Design review of a minibinder for a YHS domain-containing protein

The target is a YHS domain-containing protein from Cytophagales.

Target sequence: MRQISTLLFALVLFFGAQASFSQSVLTNADKVAISGYDVVAYHKQNKAVKGNQKYQTTHEGAKYYFSSKAHKKAFVKNPTAYLPQYGGYCAFAIAAKSQKVPVNPETFKVVNGKLYLFFNGIYQGKKMNTKTFWDKSEGSNITKANSNWESIKNK

Starting binder sequence: EFDADFYLDNIPGLSDEDESDELTEDQYNFLLFLFGPLFADEEFGGELSEESEAEFRRFARRFKRRMRRMRRMRRRMRRRFGRNFQ

In silico complex, binder last:
């Protein structure tokens, strides 16, 4: 960071801001949202279930996979009921640092019908689960994440 | 804008009984997640060099010291209001 040349720094600032606008939903290289996990299953089963490519739909440029025809049908009827908060990025990272951070689809929470996902993996050589940080002050974290997300979702 | 209440409410184990500026493992990991990227050559996922980790650790201890001071000030305000409202 501190050793970025003036030219490289200027390019990163300009290009980085434009790239952020194009990634409002966490997808892989094939444009599959949430690593192919069934967003309906989190709500209906309280469980992280990997979807199947044969049950899929595209919503606002992202592909969503489902574990059953019924779950696909439910999503198509009312996508906003099942879409994760903050584009499927780590809710704690949005609250704490206004930053889009990938998640472990197995680390989630449904609160008042809303799906939240979290980073859980190796970070800087340390095993780290950001849901444990989030849970300490969930109400205030939700309020802060909602506000921060509006500022960055299209950046 | 710096939101002190966020850190006072979310830093693991930050309490009146926390008498040290030394970081617990949970405190280190919390602050590393938030501020570690400022000290890394990569924005996310890379390990800090020895030099960068030492710089981060110095920053994090100073940050904790500041938060402990702010926590004591907030506690004073709340204790006074609590006495007045019983």
């Amino acid at each position: 960071m501190r050793q970025i040349s003036t030219l490289l720094f200027a390019l990163v600032l300009f290009f980085g801001a434009q790239a952020s606008f194009s990634q409002s939903v966490l997808t892989n290289a094939d444009k599959v949202a949430i690593s192919g996990y069934d967003v309906v299953a989190y709500h209906k089963q309280n469980k992280a279930v990997k979807g199947n490519q044969k049950y899929q739909t595209t919503h606002e440029g992202a592909k969503y996979y489902f574990s059953s025809k019924a779950h696909k049908k439910a999503f198509v009827k009312n996508p906003t009921a099942y879409l994760p908060q903050y584009g499927g990025y780590c809710a704690f990272a949005i609250a704490a640092k206004s930053q889009k951070v990938p998640v472990n689809p197995e680390t989630f929470k449904v609160v008042n019908g809303k799906l939240y996902l979290f980073f859980n993996g190796i970070y800087q050589g340390k095993k780290m689960n950001t849901k444990t940080f989030w849970d300490k002050s969930e109400g205030s974290n939700i309020t802060k994440a909602n506000s921060n997300w509006e500022s960055i979702k299209n950046k | 804008e710096f939101d002190a209440d966020f850190y006072l409410d979310n830093i693991p184990g930050l309490s009146d009984e926390d008498e040290s500026d030394e970081l617990t493992e949970d405190q280190y990991n919390f602050l590393l997640f938030l501020f570690g990227p400022l000290f890394a050559d990569e924005e996310f996922g890379g390990e800090l060099s020895e030099e960068s980790e030492a710089e981060f650790r110095r920053f994090a201890r100073r940050f904790k010291r500041r938060m402990r001071r702010m926590r004591r000030m907030r506690r004073r305000m709340r204790r006074r209001f609590g006495r007045n409202f019983q």

All structures here are computational predictions, and the effect of each edit is judged from the modelled interface rather than measured.

The first mutant carries Leu32Ala, in the binder's second helix, where the leucine rests against the target's Tyr123 and Gln124. The result is a large predicted loss, and the starting design remains the current lead. The mutant cannot be placed reliably on the target, so its contacts are unknown. Alanine is probably too short to replace the leucine's packing.

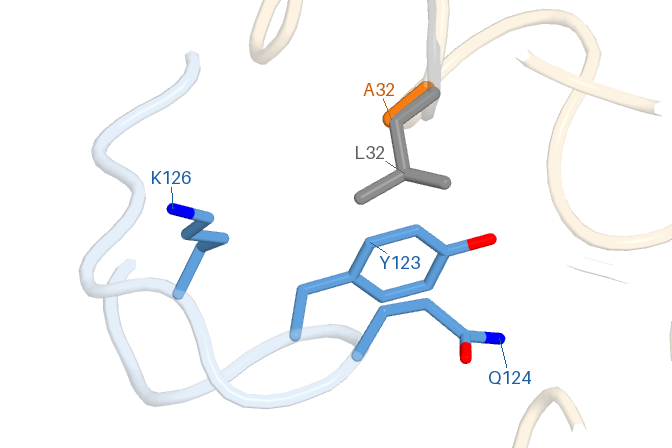
Leu32Ala beside the target's Tyr123, Gln124 and Lys126, with the old side chain in gray, the new one in orange and target residues in blue. These views use one predicted model apiece and draw its polar contacts as dashes; the description keeps to bonds found in a majority of the models.

Phe6Ile changes a first-helix residue whose ring lies against the target's Phe92, Ala96 and Lys144. The edit is expected to hurt and is dropped. Isoleucine keeps Lys144 and reaches the target's Ala95 but leaves Phe92 and Ala96, and the binder shifts. A shorter, branched side chain seems a poor substitute for a flat ring on this nonpolar patch.

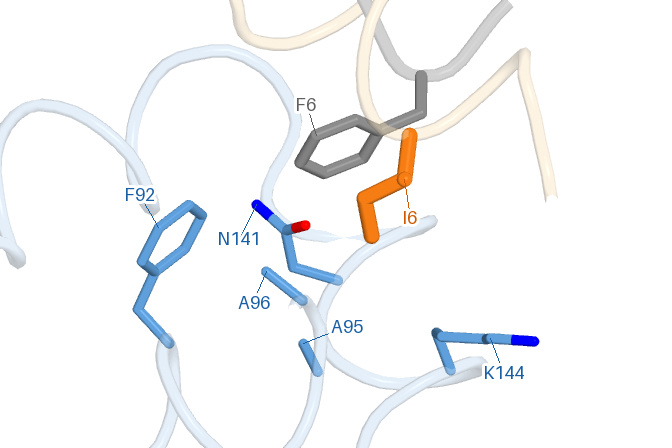
Phe6Ile with the target's Phe92, Ala95, Ala96, Asn141 and Lys144.

The next mutant pairs Asn29Asp with Leu38Gln in the second helix. Asn29 touches the target's Lys126 and Met128, while Leu38 has no consistent partner. Together they give a predicted gain, and this mutant becomes the current lead. Asp29 forms a salt bridge with Lys126 and still meets Met128, Gln38 stays free, and the binder's Phe33 loses contact with the target's Phe119. Either the new charge pair or the removal of an unpartnered hydrophobic side chain could help, and this mutant cannot separate them.

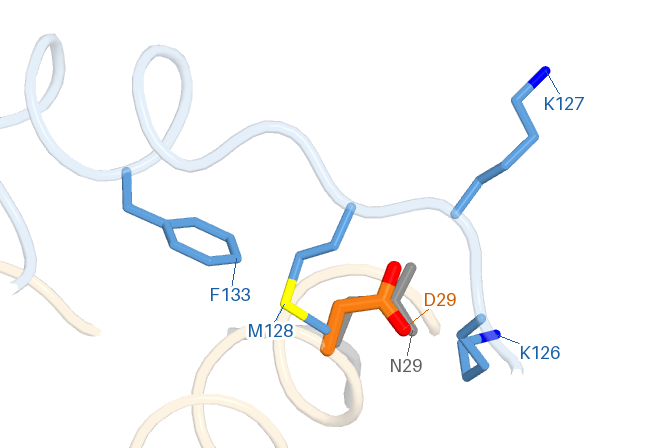
Asn29Asp with the target's Lys126, Lys127, Met128 and Phe133.

Gln38Glu puts a negative charge where the binder's new glutamine has no regular contact. The prediction is about level, so Gln38 stays. Glutamate touches the target's Gln99, and the binder resettles, gaining contacts with the target's Val101 and Gln124 while giving up packing against its Tyr123. These exchanges may roughly cancel.

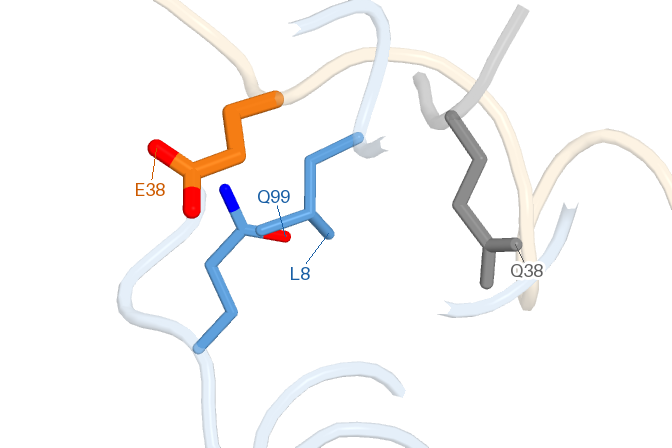
Gln38Glu with the target's Leu8 and Gln99, the earlier binder superimposed on the new pose.

Glu47Gln removes the charge from a binder loop residue that only grazes the target's Gln124 and Gly125. Little change is predicted, and the edit is not kept. Glutamine still just brushes Gln124, which suggests that the charge matters little at this edge of the interface.

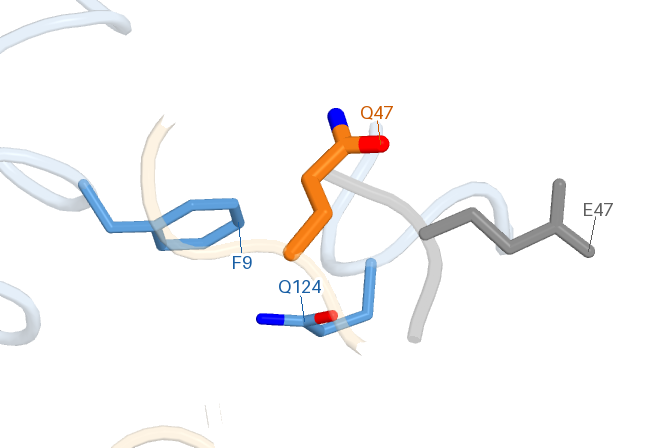
Glu47Gln with the target's Phe9 and Gln124, the earlier binder superimposed on the new pose.

Back in the second helix, Leu34Met replaces a leucine that sits against the target's Ala96 and Lys97. This is expected to help, and Met34 joins the current lead. Methionine has the same partners, while the binder's Asp9 picks up a backbone hydrogen bond with the target's Ser137. The longer, more flexible chain may fit better over the alanine and the nonpolar stem of the lysine.

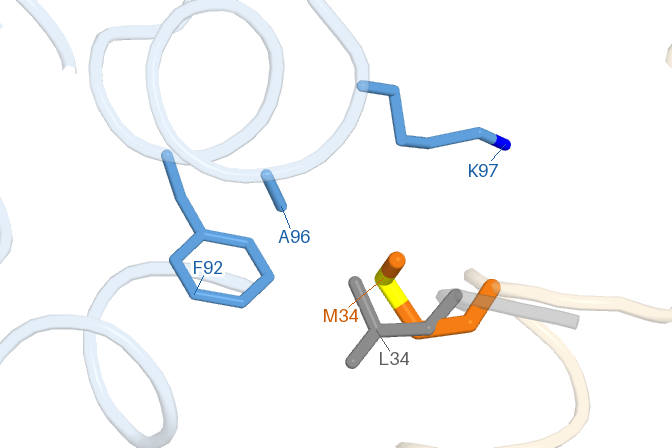
Leu34Met with the target's Phe92, Ala96 and Lys97.

Ile11Met falls in the loop after the binder's first helix, where isoleucine makes only glancing contact with the target's Lys136. It brings a predicted gain and is carried forward. Methionine is just as loosely engaged with Lys136, and the hydrogen bond that the binder's Asp9 had picked up disappears. The contacts do not explain the improvement.

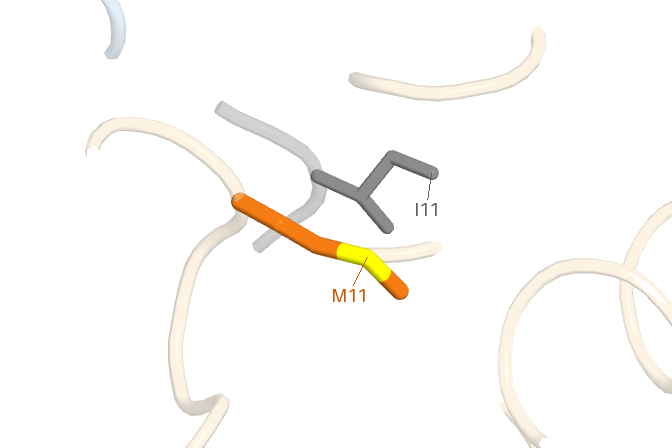
Ile11Met on the binder, with no target residue near enough to be drawn.

Gln38Trp places a large aromatic ring where the binder's glutamine has no lasting contact. The predicted effect is neutral, and the current lead stands. Tryptophan reaches Val12 and Leu13 in the target's hydrophobic N-terminal stretch, but touching that stretch appears to add little.

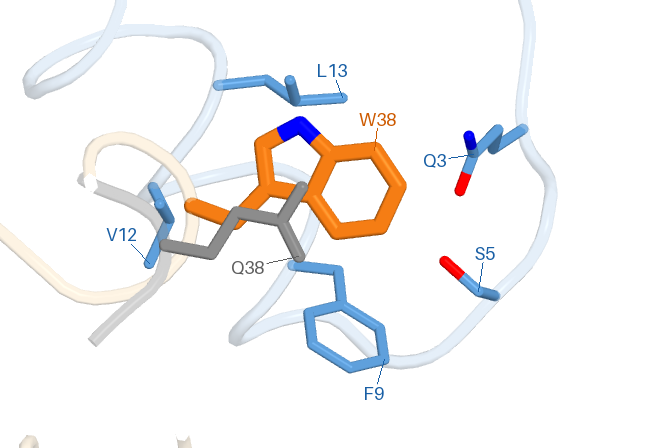
Gln38Trp with the target's Gln3, Ser5, Phe9, Val12 and Leu13.

Asp29Asn restores the binder's original residue in place of the aspartate that pairs with the target's Lys126. The prediction hardly moves, and Asp29 is retained. Asparagine lies against the target's Met128, and the salt bridges to Lys126 from both this position and the binder's Glu25 are gone. These charge pairs therefore seem dispensable here. That raises the possibility that Leu38Gln supplied the earlier gain, though it has not been tried alone and the lead has since changed.

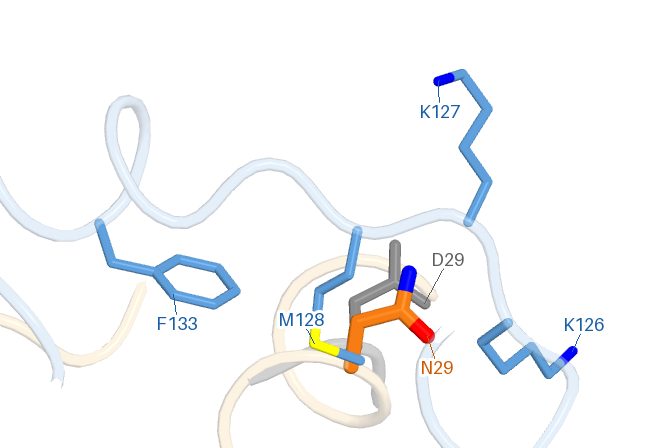
Asp29Asn with the target's Lys126, Lys127, Met128 and Phe133.

Phe39Ile alters a second-helix residue with no stable contact on the target. A predicted loss follows, so Phe39 stays. Isoleucine meets the target's Val101, Pro102, Phe119 and Tyr123, but the binder moves, and its Phe33 and Pro37 stop packing against Tyr123 while its Leu32 trades the target's Lys126 for that tyrosine. The added contacts probably come at the cost of a better overall fit.

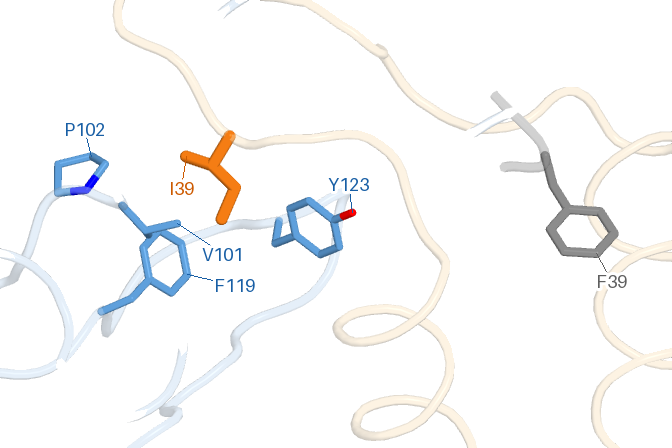
Phe39Ile with the target's Val101, Pro102, Phe119 and Tyr123, the earlier binder superimposed on the new pose.

Pro37Asp replaces a second-helix proline that leans on the target's Tyr123. It is expected neither to help nor to hurt, and is left out. Aspartate makes a salt bridge with the target's Lys97 and hydrogen bonds with its Tyr123 and Gln124. Those bonds may only repay the lost proline packing and the cost of drawing a charge out of water.

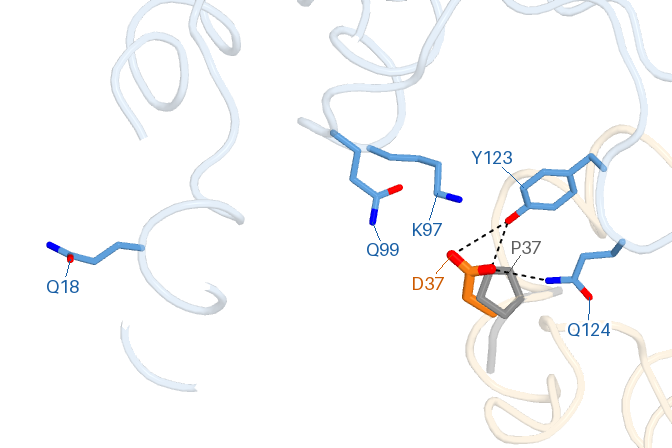
Pro37Asp with the target's Gln18, Lys97, Gln99, Tyr123 and Gln124.

Phe33Ile edits the second-helix ring that nestles among the target's Phe92, Ala93, Lys97, Tyr123, Met128 and Thr130, with a backbone hydrogen bond to Lys97. The predicted loss is large, and the edit is discarded. Isoleucine keeps the hydrogen bond and Met128, but otherwise touches the target's Phe14 and Phe133 instead. It likely lacks the reach and flat shape needed to fill the pocket.

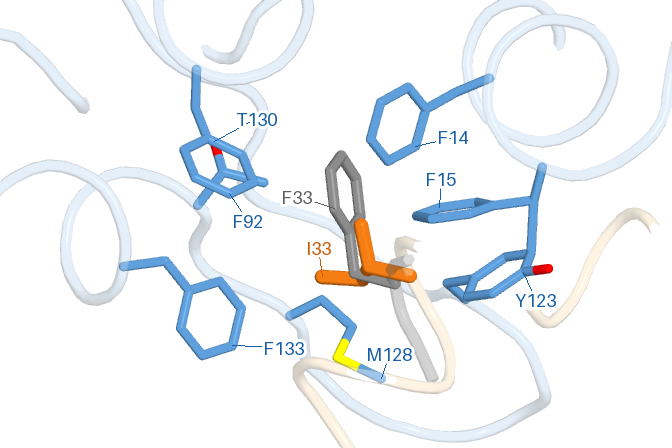
Phe33Ile with target residues including Phe14, Phe92, Tyr123, Met128, Thr130 and Phe133.

One helical turn away, Phe30Lys swaps out a binder ring that lies on the target's Phe92 and Phe133. This is expected to hurt badly, and Phe30 is kept. Lysine touches the same rings, but the binder shifts, pulling its Phe6 off the target's Phe92, its Leu32 off Lys126 and its Met34 off Ala96. A slender, charged side chain is probably ill suited to this aromatic surface, even when it can reach it.

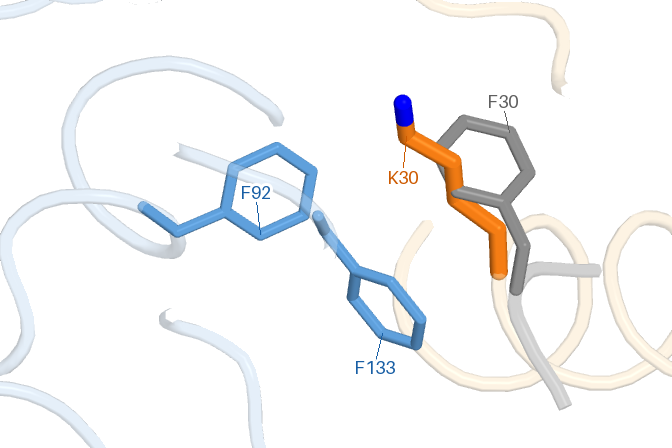
Phe30Lys with the target's Phe92 and Phe133.

Asp3Leu sits in the binder's N-terminal loop, where aspartate forms a salt bridge with the target's Lys144. The outcome is a predicted loss, leaving the current lead unchanged. Leucine finds no regular partner, so the missing charge pair is the likely cause, perhaps along with the exposure of a hydrophobic side chain.

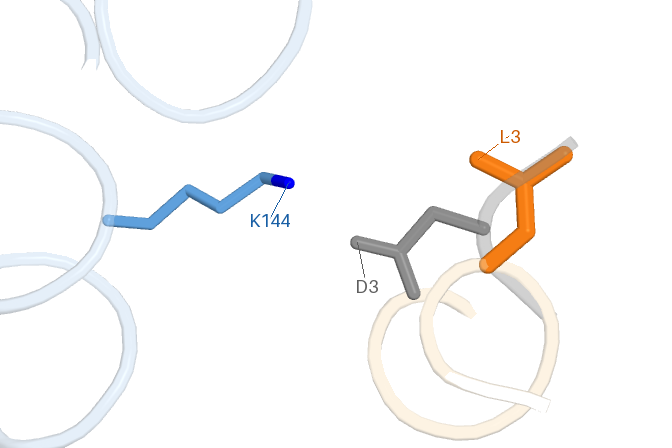
Asp3Leu with the target's Lys144.

Another mutant combines Phe33Leu and Gln38Asp. The binder's Phe33 fills the target pocket around Phe92, Tyr123 and Met128, whereas Gln38 is unengaged. The pair is expected to hurt, and neither edit is adopted. In a shifted pose, Leu33 keeps Phe92, Tyr123 and the backbone bond to Lys97 and adds the target's Phe133, but no longer packs against its Ala93, Lys97, Met128 or Thr130. Asp38 merely skims the target's Gln99. An underfilled pocket is a plausible cause, although this mutant alone cannot establish it.

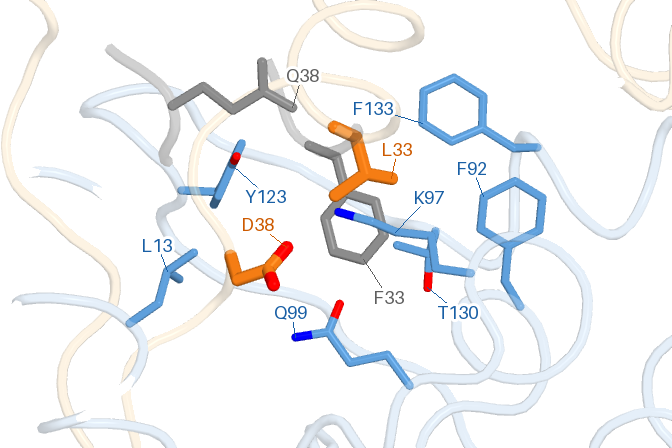
Phe33Leu and Gln38Asp with target residues including Phe92, Lys97, Gln99, Tyr123 and Phe133.

Leu32Val and Met34Gln together change the binder residues flanking Phe33. In the current lead, Leu32 touches the target's Gln124, Lys126 and Met128, and Met34 touches its Ala96 and Lys97. A large predicted loss rules the pair out. Valine no longer reaches Lys126, and glutamine leaves Lys97 while staying on Ala96 and hydrogen bonding to its backbone. Both edits reduce nonpolar surface, which may explain the loss, but their shares are unknown.

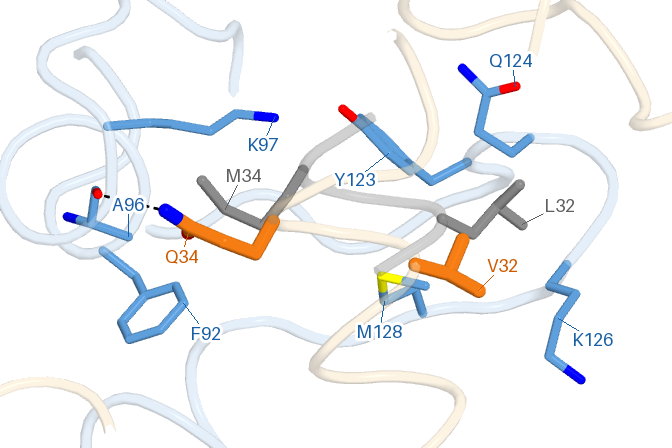
Leu32Val and Met34Gln with target residues including Ala96, Lys97, Gln124, Lys126 and Met128.

Phe33Leu on its own again replaces the binder ring held among the target's Phe92, Ala93, Lys97, Tyr123, Met128 and Thr130. It is expected to hurt severely, and Phe33 stays. Leucine retains the backbone bond and picks up the target's Phe133, but loses packing with Ala93, Lys97 and Thr130. The binder's Phe30 also parts from Phe92, and its Glu25 from the target's Lys126. As with isoleucine, a smaller aliphatic side chain seems unable to stand in for the ring. The milder loss alongside Gln38Asp suggests that aspartate partly compensates, for reasons the contacts leave unclear.

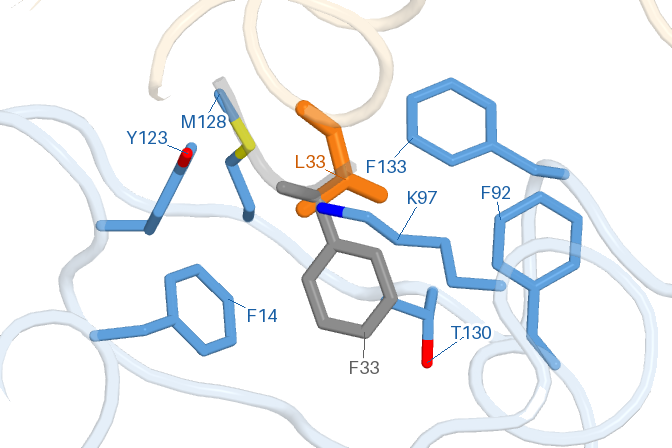
Phe33Leu with target residues including Phe92, Lys97, Tyr123, Met128, Thr130 and Phe133.

The best design overall carries Ile11Met, Asn29Asp, Leu34Met and Leu38Gln. It shows a large predicted gain over the start, and its interface is modelled with confidence.

Final binder sequence: EFDADFYLDNMPGLSDEDESDELTEDQYDFLLFMFGPQFADEEFGGELSEESEAEFRRFARRFKRRMRRMRRMRRRMRRRFGRNFQ

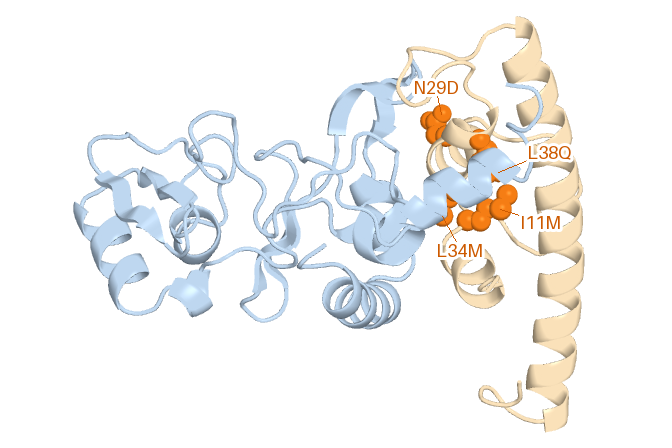
The whole final complex, with the target in pale blue, the binder in pale orange and the side chains that differ from the start as orange spheres.

The predictions favor a binder that presents a well-filled hydrophobic face on its second helix. Phe33 occupies the target pocket lined by Phe92, Ala93, Lys97, Tyr123, Met128 and Thr130, Phe30 covers the target's Phe92 and Phe133, and Leu32 lies along its Gln124, Lys126 and Met128. Methionine is preferred to leucine at binder position 34, over the target's Ala96 and Lys97. Elsewhere on the binder, the predictions favor an aromatic ring at position 6, an acidic residue at position 3 facing the target's Lys144, and methionine at position 11, though no contact accounts for that preference.

Binder positions 29, 37, 38 and 47 look more tolerant, and salt bridges to the target's Lys126 or Lys97 bring no clear predicted benefit by themselves. The predictions argue against aliphatic replacements for the binder's Phe6 or Phe33, a positive charge at position 30, a shorter side chain at position 32 and removal of the acid at position 3. They also discourage edits like Phe39Ile, which add contacts at the edge of the interface while disturbing the central packing around the target's Tyr123.